User: The target is a DUF6194 domain-containing protein from Pseudonocardia: MDIASIRQHIVDTHPGTSVLEAHGDLYFVHDPARDLPPERQLPWATIVTSDAHDTASRLDRPGVFRLNLGLPKALFADLWPDDAEHDPTALDVLVPHPVYGPMHWVAVLNPDTTWPAVRDLLAHAHALAERKYANASRRRDGA

The starting design is a 78-residue minibinder: MSEELKEKLKEIFEKKTEEFPDYKEFLEYMFETMIDVFEDDEESDEEIIEEFEEQLEIFVDVMKKEAENGEDVRFFFR

A model of the two together, with the target as the first chain:
């Protein structure tokens, strides 16, 4: 899967998703009313193309990009029930995010054979973003 | 989680983020989304605090690095 195809899939199959572009990176935000102020525009998935902010995945290789997504805690734990070492530079391998793994983010470089599994995980990441959005809306309304 | 634990997490959060006074609304939203993870968690208070502090340290380190580079600290999860 290339970046353009992944972007199109995310936007077409996950209702309420907006795309922000900054410094060559893509940020997928759940904003169904298209009215979130910048301070509440947290992404549920991102696509990164350079080592500008971290070098863990060696994105300096031509054509290499990293897809990141935030998962529910229980689902993240099910993916890696044991403490195994992970190589964040490997292509087409799902790994804990090299920076945000403790927050249950996962990463994959240039998904190919992993794409069917990654696609299913994207649906879970989007559902989590929907729950967070709903919780935040209830807090503002209940105040 | 108990209100006592939530107040303790909020004190920890506010102390660790006090150097970013211009981002109060963003930080309040970030705190809310962080504690959602633990709302139905069956772990002990001590385990929740440890996990929360680990996550908070990562957020603060990222914010410091972005601020030092003159970047917008609100673009997370790269």
């Amino acid at each position: 899967m290339d970046i353009a195809s992944i972007r199109q899939h995310i936007v077409d199959t996950h209702p309420g998703t907006s795309v922000l572009e900054a410094h060559g990176d893509l940020y997928f935000v759940h904003d169904p009313a298209r009215d979130l102020p910048p301070e509440r525009q947290l992404p549920w998935a991102t696509i990164v193309t350079s080592d500008a902010h971290d070098t863990a995945s060696r994105l300096d290789r031509p054509g290499v990009f990293r897809l990141n997504l935030g998962l529910p805690k229980a689902l993240f734990a099910d993916l890696w029930p044991d403490d195994a070492e992970h190589d964040p530079t490997a292509l087409d391998v799902l790994v804990p995010h090299p920076v945000y793994g403790p927050m249950h983010w996962v990463a994959v470089l240039n998904p190919d054979t992993t794409w069917p599994a990654v696609r299913d995980l994207l649906a879970h990441a989007h559902a989590l973003a929907e729950r967070k959005y709903a919780n935040a809306s209830r807090r503002r309304d209940g105040a | 989680m108990s209100e006592e634990l939530k107040e303790k997490l909020k004190e920890i959060f506010e102390k660790k983020t006090e150097e970013f006074p211009d981002y109060k609304e963003f930080l309040e939203y970030m705190f809310e989304t962080m504690i959602d993870v633990f709302e139905d968690d069956e772990e002990s208070d001590e385990e929740i605090i440890e996990e929360f502090e680990e996550q908070l340290e990562i957020f603060v380190d990222v914010m410091k690095k972005e601020a030092e580079n003159g970047e917008d600290v609100r673009f997370f999860f790269r």

How does it sit?

Model: All structures and binding effects here are computed, not measured, and may be mistaken.

The binder's second helix lies against target Leu42 and reaches Arg139. Its third helix covers target Tyr100, Pro102 and Met103, while binder Asp41, Glu43 and Glu51 form salt bridges with target Lys73. The tail, Phe75 to Arg78, settles among the target's Tyr27, Tyr100 and Trp105. This design is the reference until a candidate improves on it.

User: Might Gln55→Ile be expected to bind more poorly?

Model: Yes, poorer binding is expected. In the third helix, glutamine hydrogen-bonds to the backbone of target Pro102. Isoleucine still touches target Met103 but cannot make that bond, and binder Ile58 loses contact with Met103. The missing bond or isoleucine's branched shape may contribute.

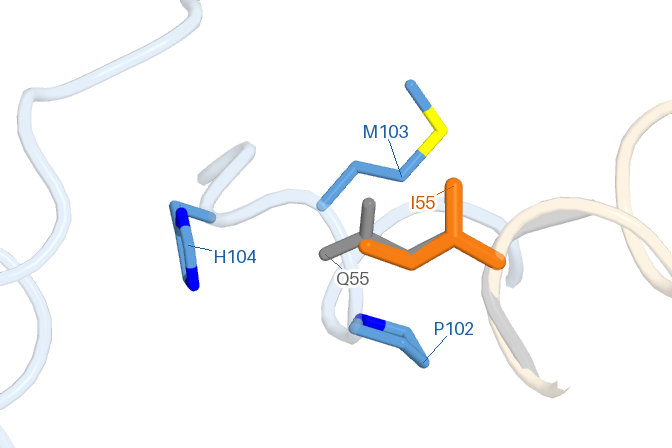
Gln55→Ile beside target Pro102 and Met103, with the old side chain gray, the new one orange and target residues blue. Dashes in these pictures mark polar contacts in a single prediction; some don't hold up in repeat predictions, and the text doesn't count them.

User: Does Phe77→Pro leave affinity intact?

Model: Yes, predicted affinity is intact. Proline keeps the tail against target Tyr100 and Trp105, but gives up Pro43, Met103 and phenylalanine's backbone hydrogen bonds. New second-helix contacts with target Ala136 and Lys73 may compensate. A tie leaves the reference unchanged.

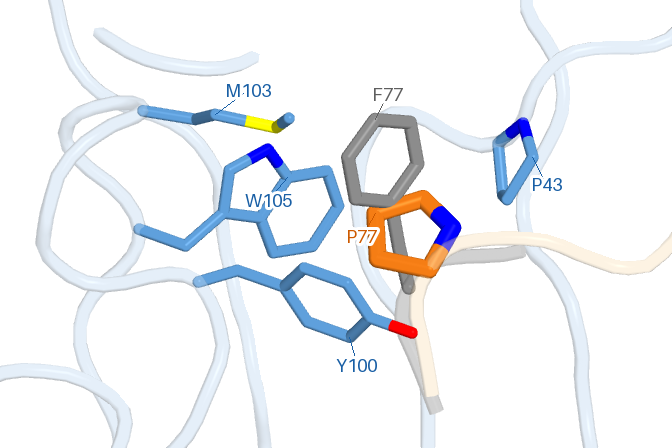
Phe77→Pro among target Pro43, Tyr100, Met103 and Trp105.

User: True or false: together, Tyr29→Glu, Met30→Leu, Asp36→Asn and Phe76→Met change binding very little.

Model: True, as modelled. On the second helix, Glu29 gains a salt bridge to target Arg139 as position 36 trades its own for a hydrogen bond to target Asn135. Leu30 only grazes target Leu42, and the tail's Met76 swaps packing against target Tyr100 for a backbone hydrogen bond. Gains and losses may cancel.

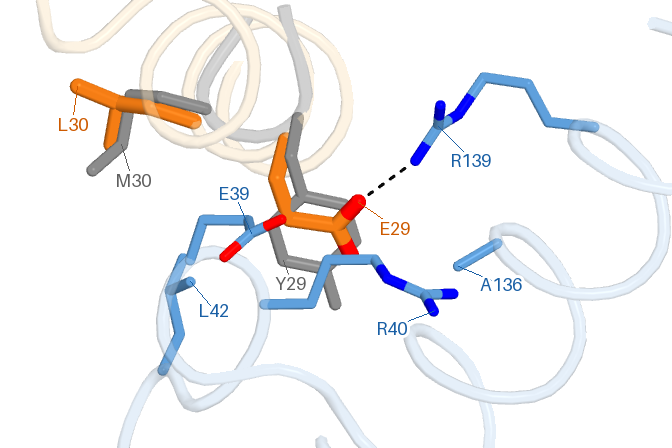
Tyr29→Glu and Met30→Leu near target Arg40, Leu42 and Arg139.

User: Does Arg78→Pro leave binding intact?

Model: Yes, predicted binding is essentially untouched. The terminal arginine's salt bridge to target Asp25 and hydrogen bond to Tyr27 disappear. Proline instead rests against target Pro43, Thr46, Tyr100 and Trp105, suggesting that the tail has another way to sit.

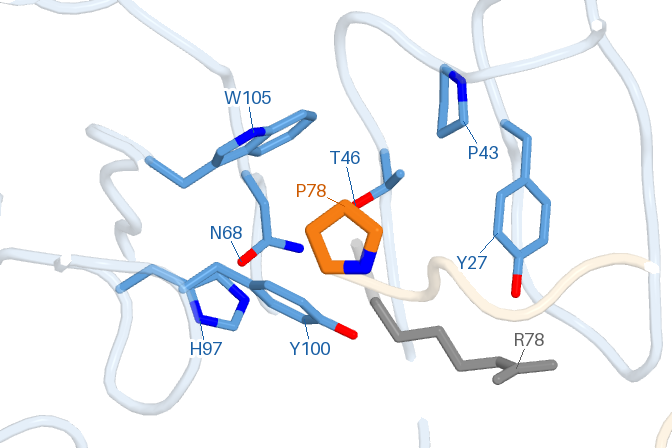
Arg78→Pro among target Pro43, Thr46, Tyr100 and Trp105.

User: Might a candidate with Phe26→His, Asp36→Trp, Arg74→Phe and Phe76→Leu bind more poorly?

Model: Yes, weaker binding is predicted. On the second helix, His26 hydrogen-bonds to the backbone of target Glu39 but leaves Leu42. Trp36 lies against target Arg131, Lys132 and Asn135, forfeiting the Arg139 salt bridge. Phe74 gains packing against target Glu39, while Leu76 scarcely reaches target Tyr100. No single replacement can be blamed.

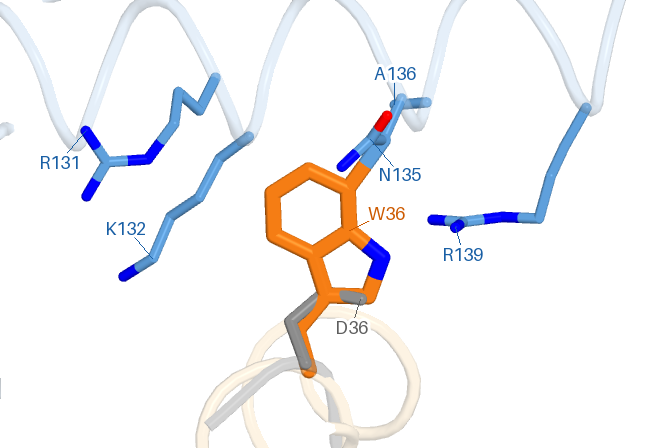
Asp36→Trp near target Arg131, Lys132, Asn135 and Arg139.

User: Do Glu25→Asp, Glu51→Asn, Ile58→Leu and Arg78→Tyr preserve affinity?

Model: No, computed affinity drops. Asp25 still faces the like charge of target Glu39, and Leu58 keeps its hydrophobic partners while adding target Val99. Neutral Asn51 loses the salt bridge to target Lys73, and Tyr78 the one to target Asp25. Losing both may matter, though these effects are not separated.

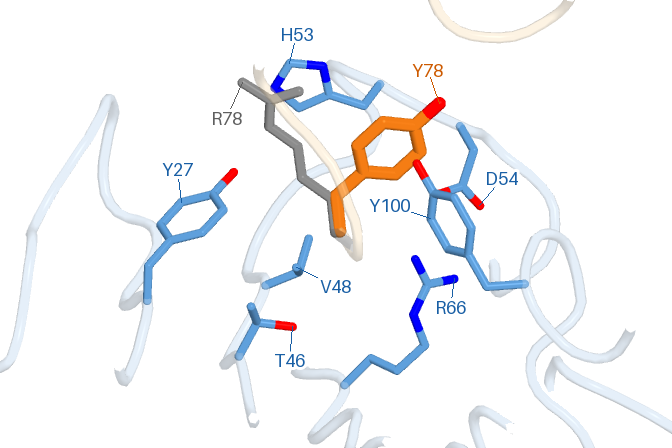
Arg78→Tyr near target His53, Asp54 and Tyr100.

User: True or false: against the reference, Glu25→Met, Phe26→Leu, Glu43→Lys and Glu54→Lys change binding very little.

Model: False; modelled binding deteriorates. Met25 removes a like-charge pairing with target Glu39, but Lys43, in a loop, creates one with target Lys73 where there was a salt bridge. Lys54 stays against target Pro102, while binder positions 26 and 30 both leave target Leu42. Repulsion and lost packing are plausible causes.

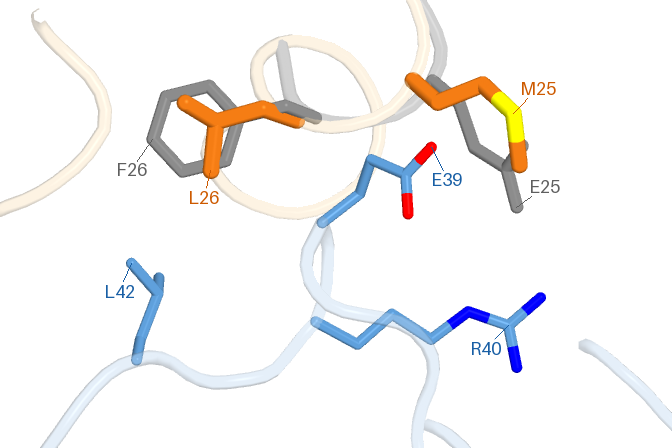
Glu25→Met and Phe26→Leu beside target Glu39, Arg40 and Leu42.

User: Do Phe26→Leu, Glu32→Met, Asp36→Gly and Glu71→Gly leave binding intact?

Model: No, they are predicted to impair it. Binder positions 26 and 30 again leave target Leu42. Met32 still touches target Arg139, but Gly36 loses its salt bridge there, although binder Glu39 picks one up. Glycine may also loosen the helix. Loop position 71 has little contact to lose.

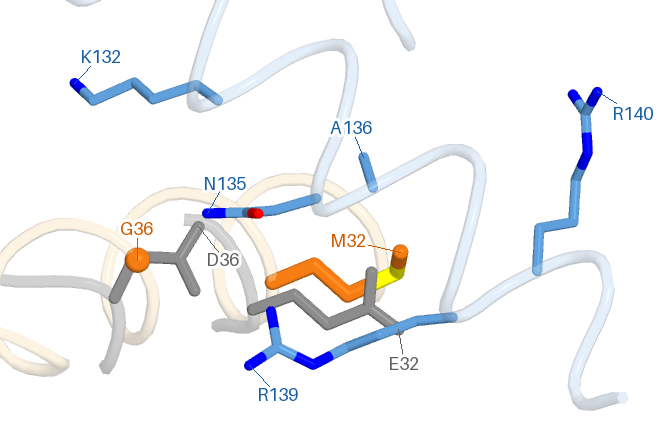
Asp36→Gly and Glu32→Met near target Lys132, Asn135 and Arg139.

User: Might Val37→Asp be expected to bind more poorly?

Model: No; it is expected to bind better. This second-helix valine only brushes target Lys73 and His104. Aspartate forms a salt bridge with target Lys132, which also gains a backbone hydrogen bond with binder Thr33. The benefit probably comes from placing an acid beside a basic patch. This candidate becomes the reference.

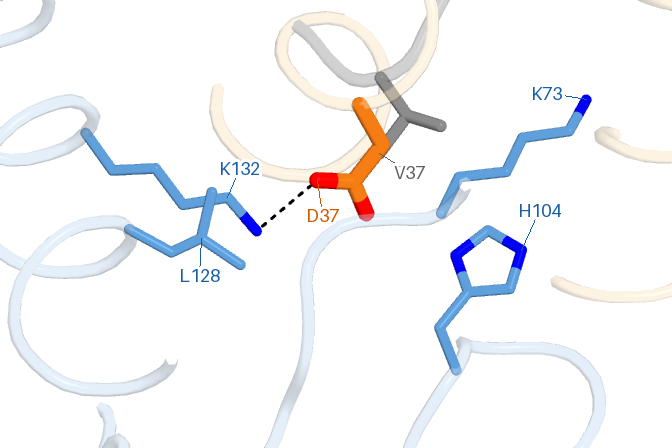
Val37→Asp among target Lys73, His104 and Lys132.

User: Do Glu25→Tyr, Asp36→Glu, Gln55→Met and Ile58→Trp leave affinity intact?

Model: No, predicted affinity drops sharply. Tyr25 adds contact with target Arg40, and Trp58 hydrogen-bonds to the backbone of target Val99. However, Glu36 loses the salt bridge to target Arg139, Met55 cannot hydrogen-bond to target Pro102, and binder Met30 leaves target Leu42. The added bulk may disturb how both helices sit.

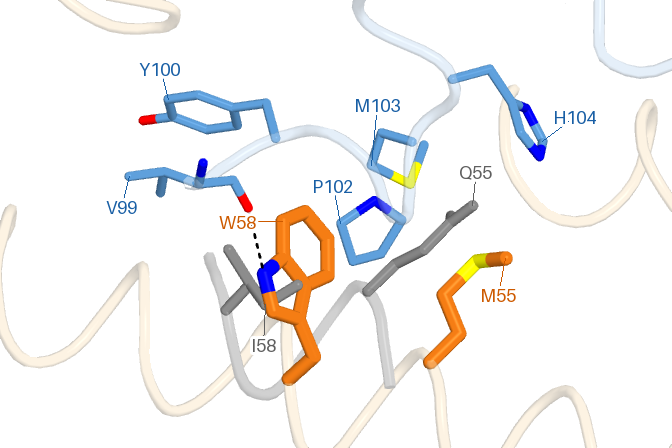
Ile58→Trp and Gln55→Met beside target Val99, Tyr100, Pro102 and Met103.

User: True or false: Arg78→Thr changes binding very little.

Model: True, according to the prediction. Threonine gives up the salt bridge to target Asp25 but still touches Tyr27 and His53, adds Val48, and makes backbone hydrogen bonds with target Arg66 and Asn68. Arginine's charge appears dispensable.

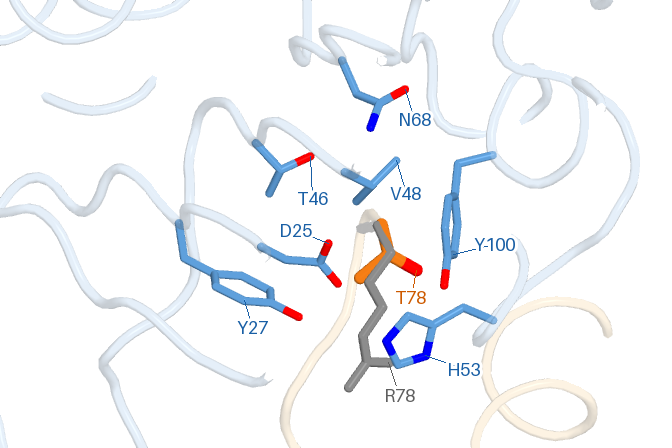
Arg78→Thr among target Asp25, Tyr27, Val48 and His53.

User: Do Thr33→Asn, Phe38→Tyr, Phe59→Val and Glu66→Asp leave binding intact?

Model: Yes, and they improve predicted binding. On the second helix, Asn33 keeps the backbone bond with target Lys132, adds another hydrogen bond to it, and nestles against it and Leu42. Tyr38, like phenylalanine, hardly reaches target Lys73. On the third helix, Val59 meets target Met103, whereas phenylalanine had no stable partner. Shorter Asp66 loses the hydrogen bond to target His53, which binder Glu71 takes over. Asn33 and Val59 are plausible contributors, but neither is tested alone. All four pass into the reference.

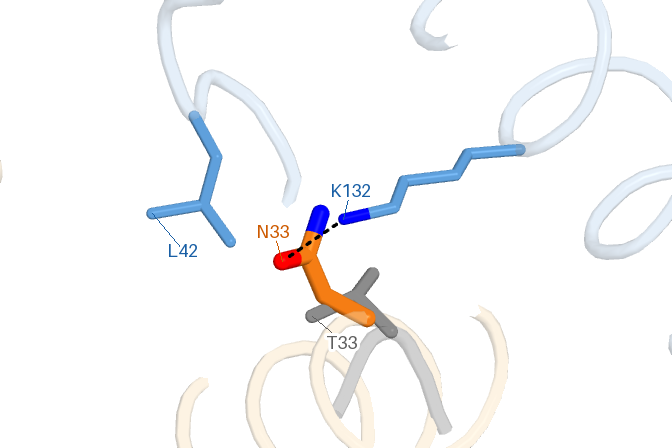
Thr33→Asn beside target Leu42 and Lys132.

User: Might Phe76→Leu be expected to bind more poorly?

Model: No; similar binding is expected. Phenylalanine leans against target Tyr100, which the smaller leucine only skims. That aromatic contact in the tail seems to add little.

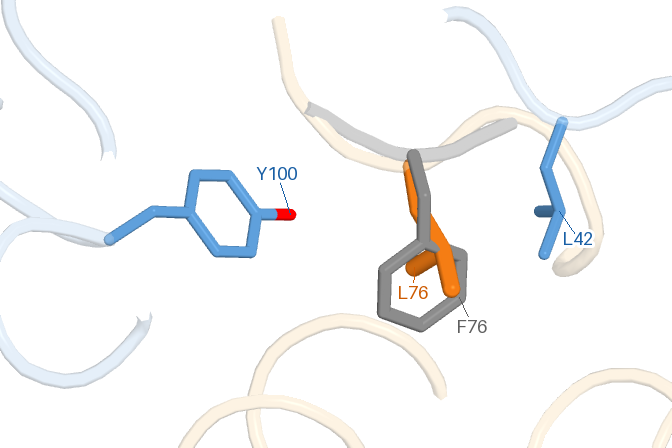
Phe76→Leu near target Leu42 and Tyr100.

User: Does Gln55→Ala preserve affinity?

Model: Yes, computed affinity holds. Alanine keeps contact with target Met103 but loses the bond to Pro102, while binder Asp37 and Tyr38 gain packing against target His104 and Lys73. The bond therefore looks optional here. Isoleucine's earlier penalty may reflect its shape or the different reference.

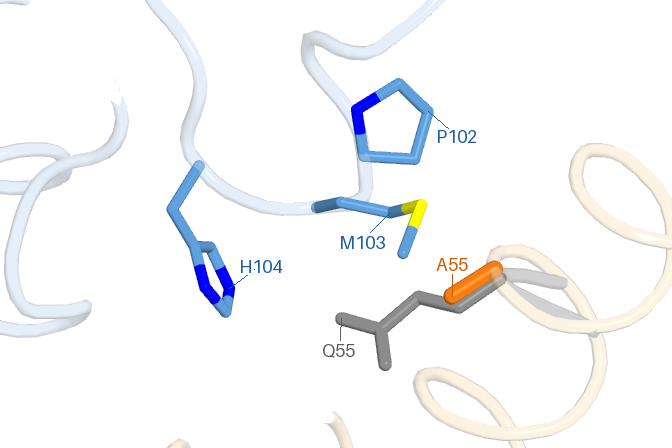
Gln55→Ala beside target Pro102, Met103 and His104.

User: True or false: Glu51→Gln changes binding very little.

Model: True, as modelled. This third-helix salt bridge to target Lys73 becomes a hydrogen bond. A neutral amide may suffice because binder Asp41 and Glu43 still pair with that lysine.

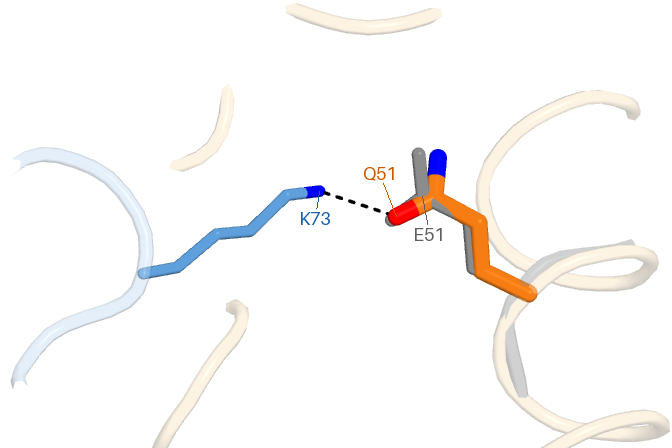
Glu51→Gln beside target Lys73.

User: Does Val62→Thr leave binding intact?

Model: Yes, predicted binding is essentially unchanged. Threonine is similar in size but more polar, and retains little of valine's contact with target Tyr100. This third-helix contact appears minor.

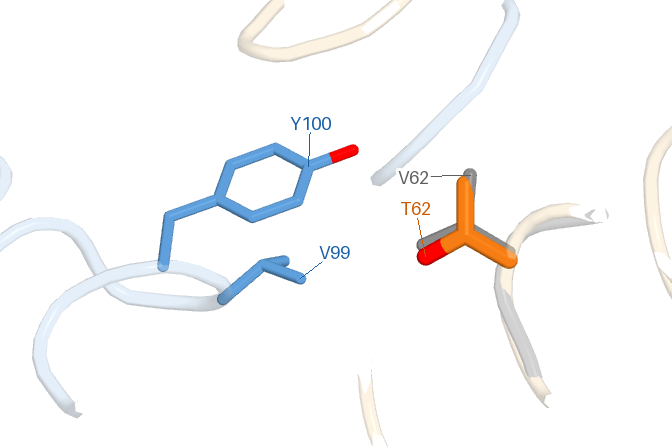
Val62→Thr near target Val99 and Tyr100.

User: Which design comes out best, and what does this target want?

Model: The best carries Thr33→Asn, Val37→Asp, Phe38→Tyr, Phe59→Val and Glu66→Asp. It is predicted to bind far better than the start, with a confidently modelled interface.

Its sequence is: MSEELKEKLKEIFEKKTEEFPDYKEFLEYMFENMIDDYEDDEESDEEIIEEFEEQLEIVVDVMKKDAENGEDVRFFFR

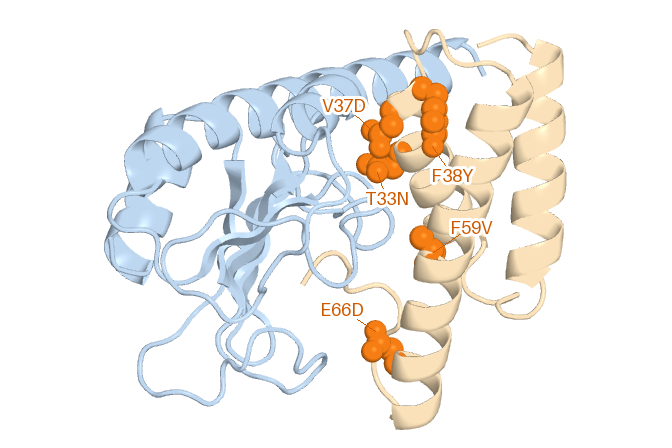
The final complex, with the target pale blue, the binder pale orange and side chains that differ from the start as orange spheres.

The predictions favor acidic and polar side chains where the second helix meets target Lys132, Asn135 and Arg139. Binder Asp37 has the clearest support, while evidence for Asn33 and Asp36 comes from grouped replacements. The best design also keeps acids at 41 and 43 beside target Lys73, with glutamine tolerated at 51.

Hydrophobic packing supplies much of the rest: binder Phe26, Tyr29 and Met30 cover target Leu42, and binder Ile58 and Val59 cover target Tyr100, Pro102 and Met103. The tail makes extensive contact yet tolerates certain smaller residues at 76, 77 or 78.

The predictions disfavor isoleucine at binder position 55, where glutamine or alanine serves. Less certainly, since the changes come in groups, they argue against uncovering target Leu42, placing a positive charge beside target Lys73, or crowding the helices with bulkier side chains.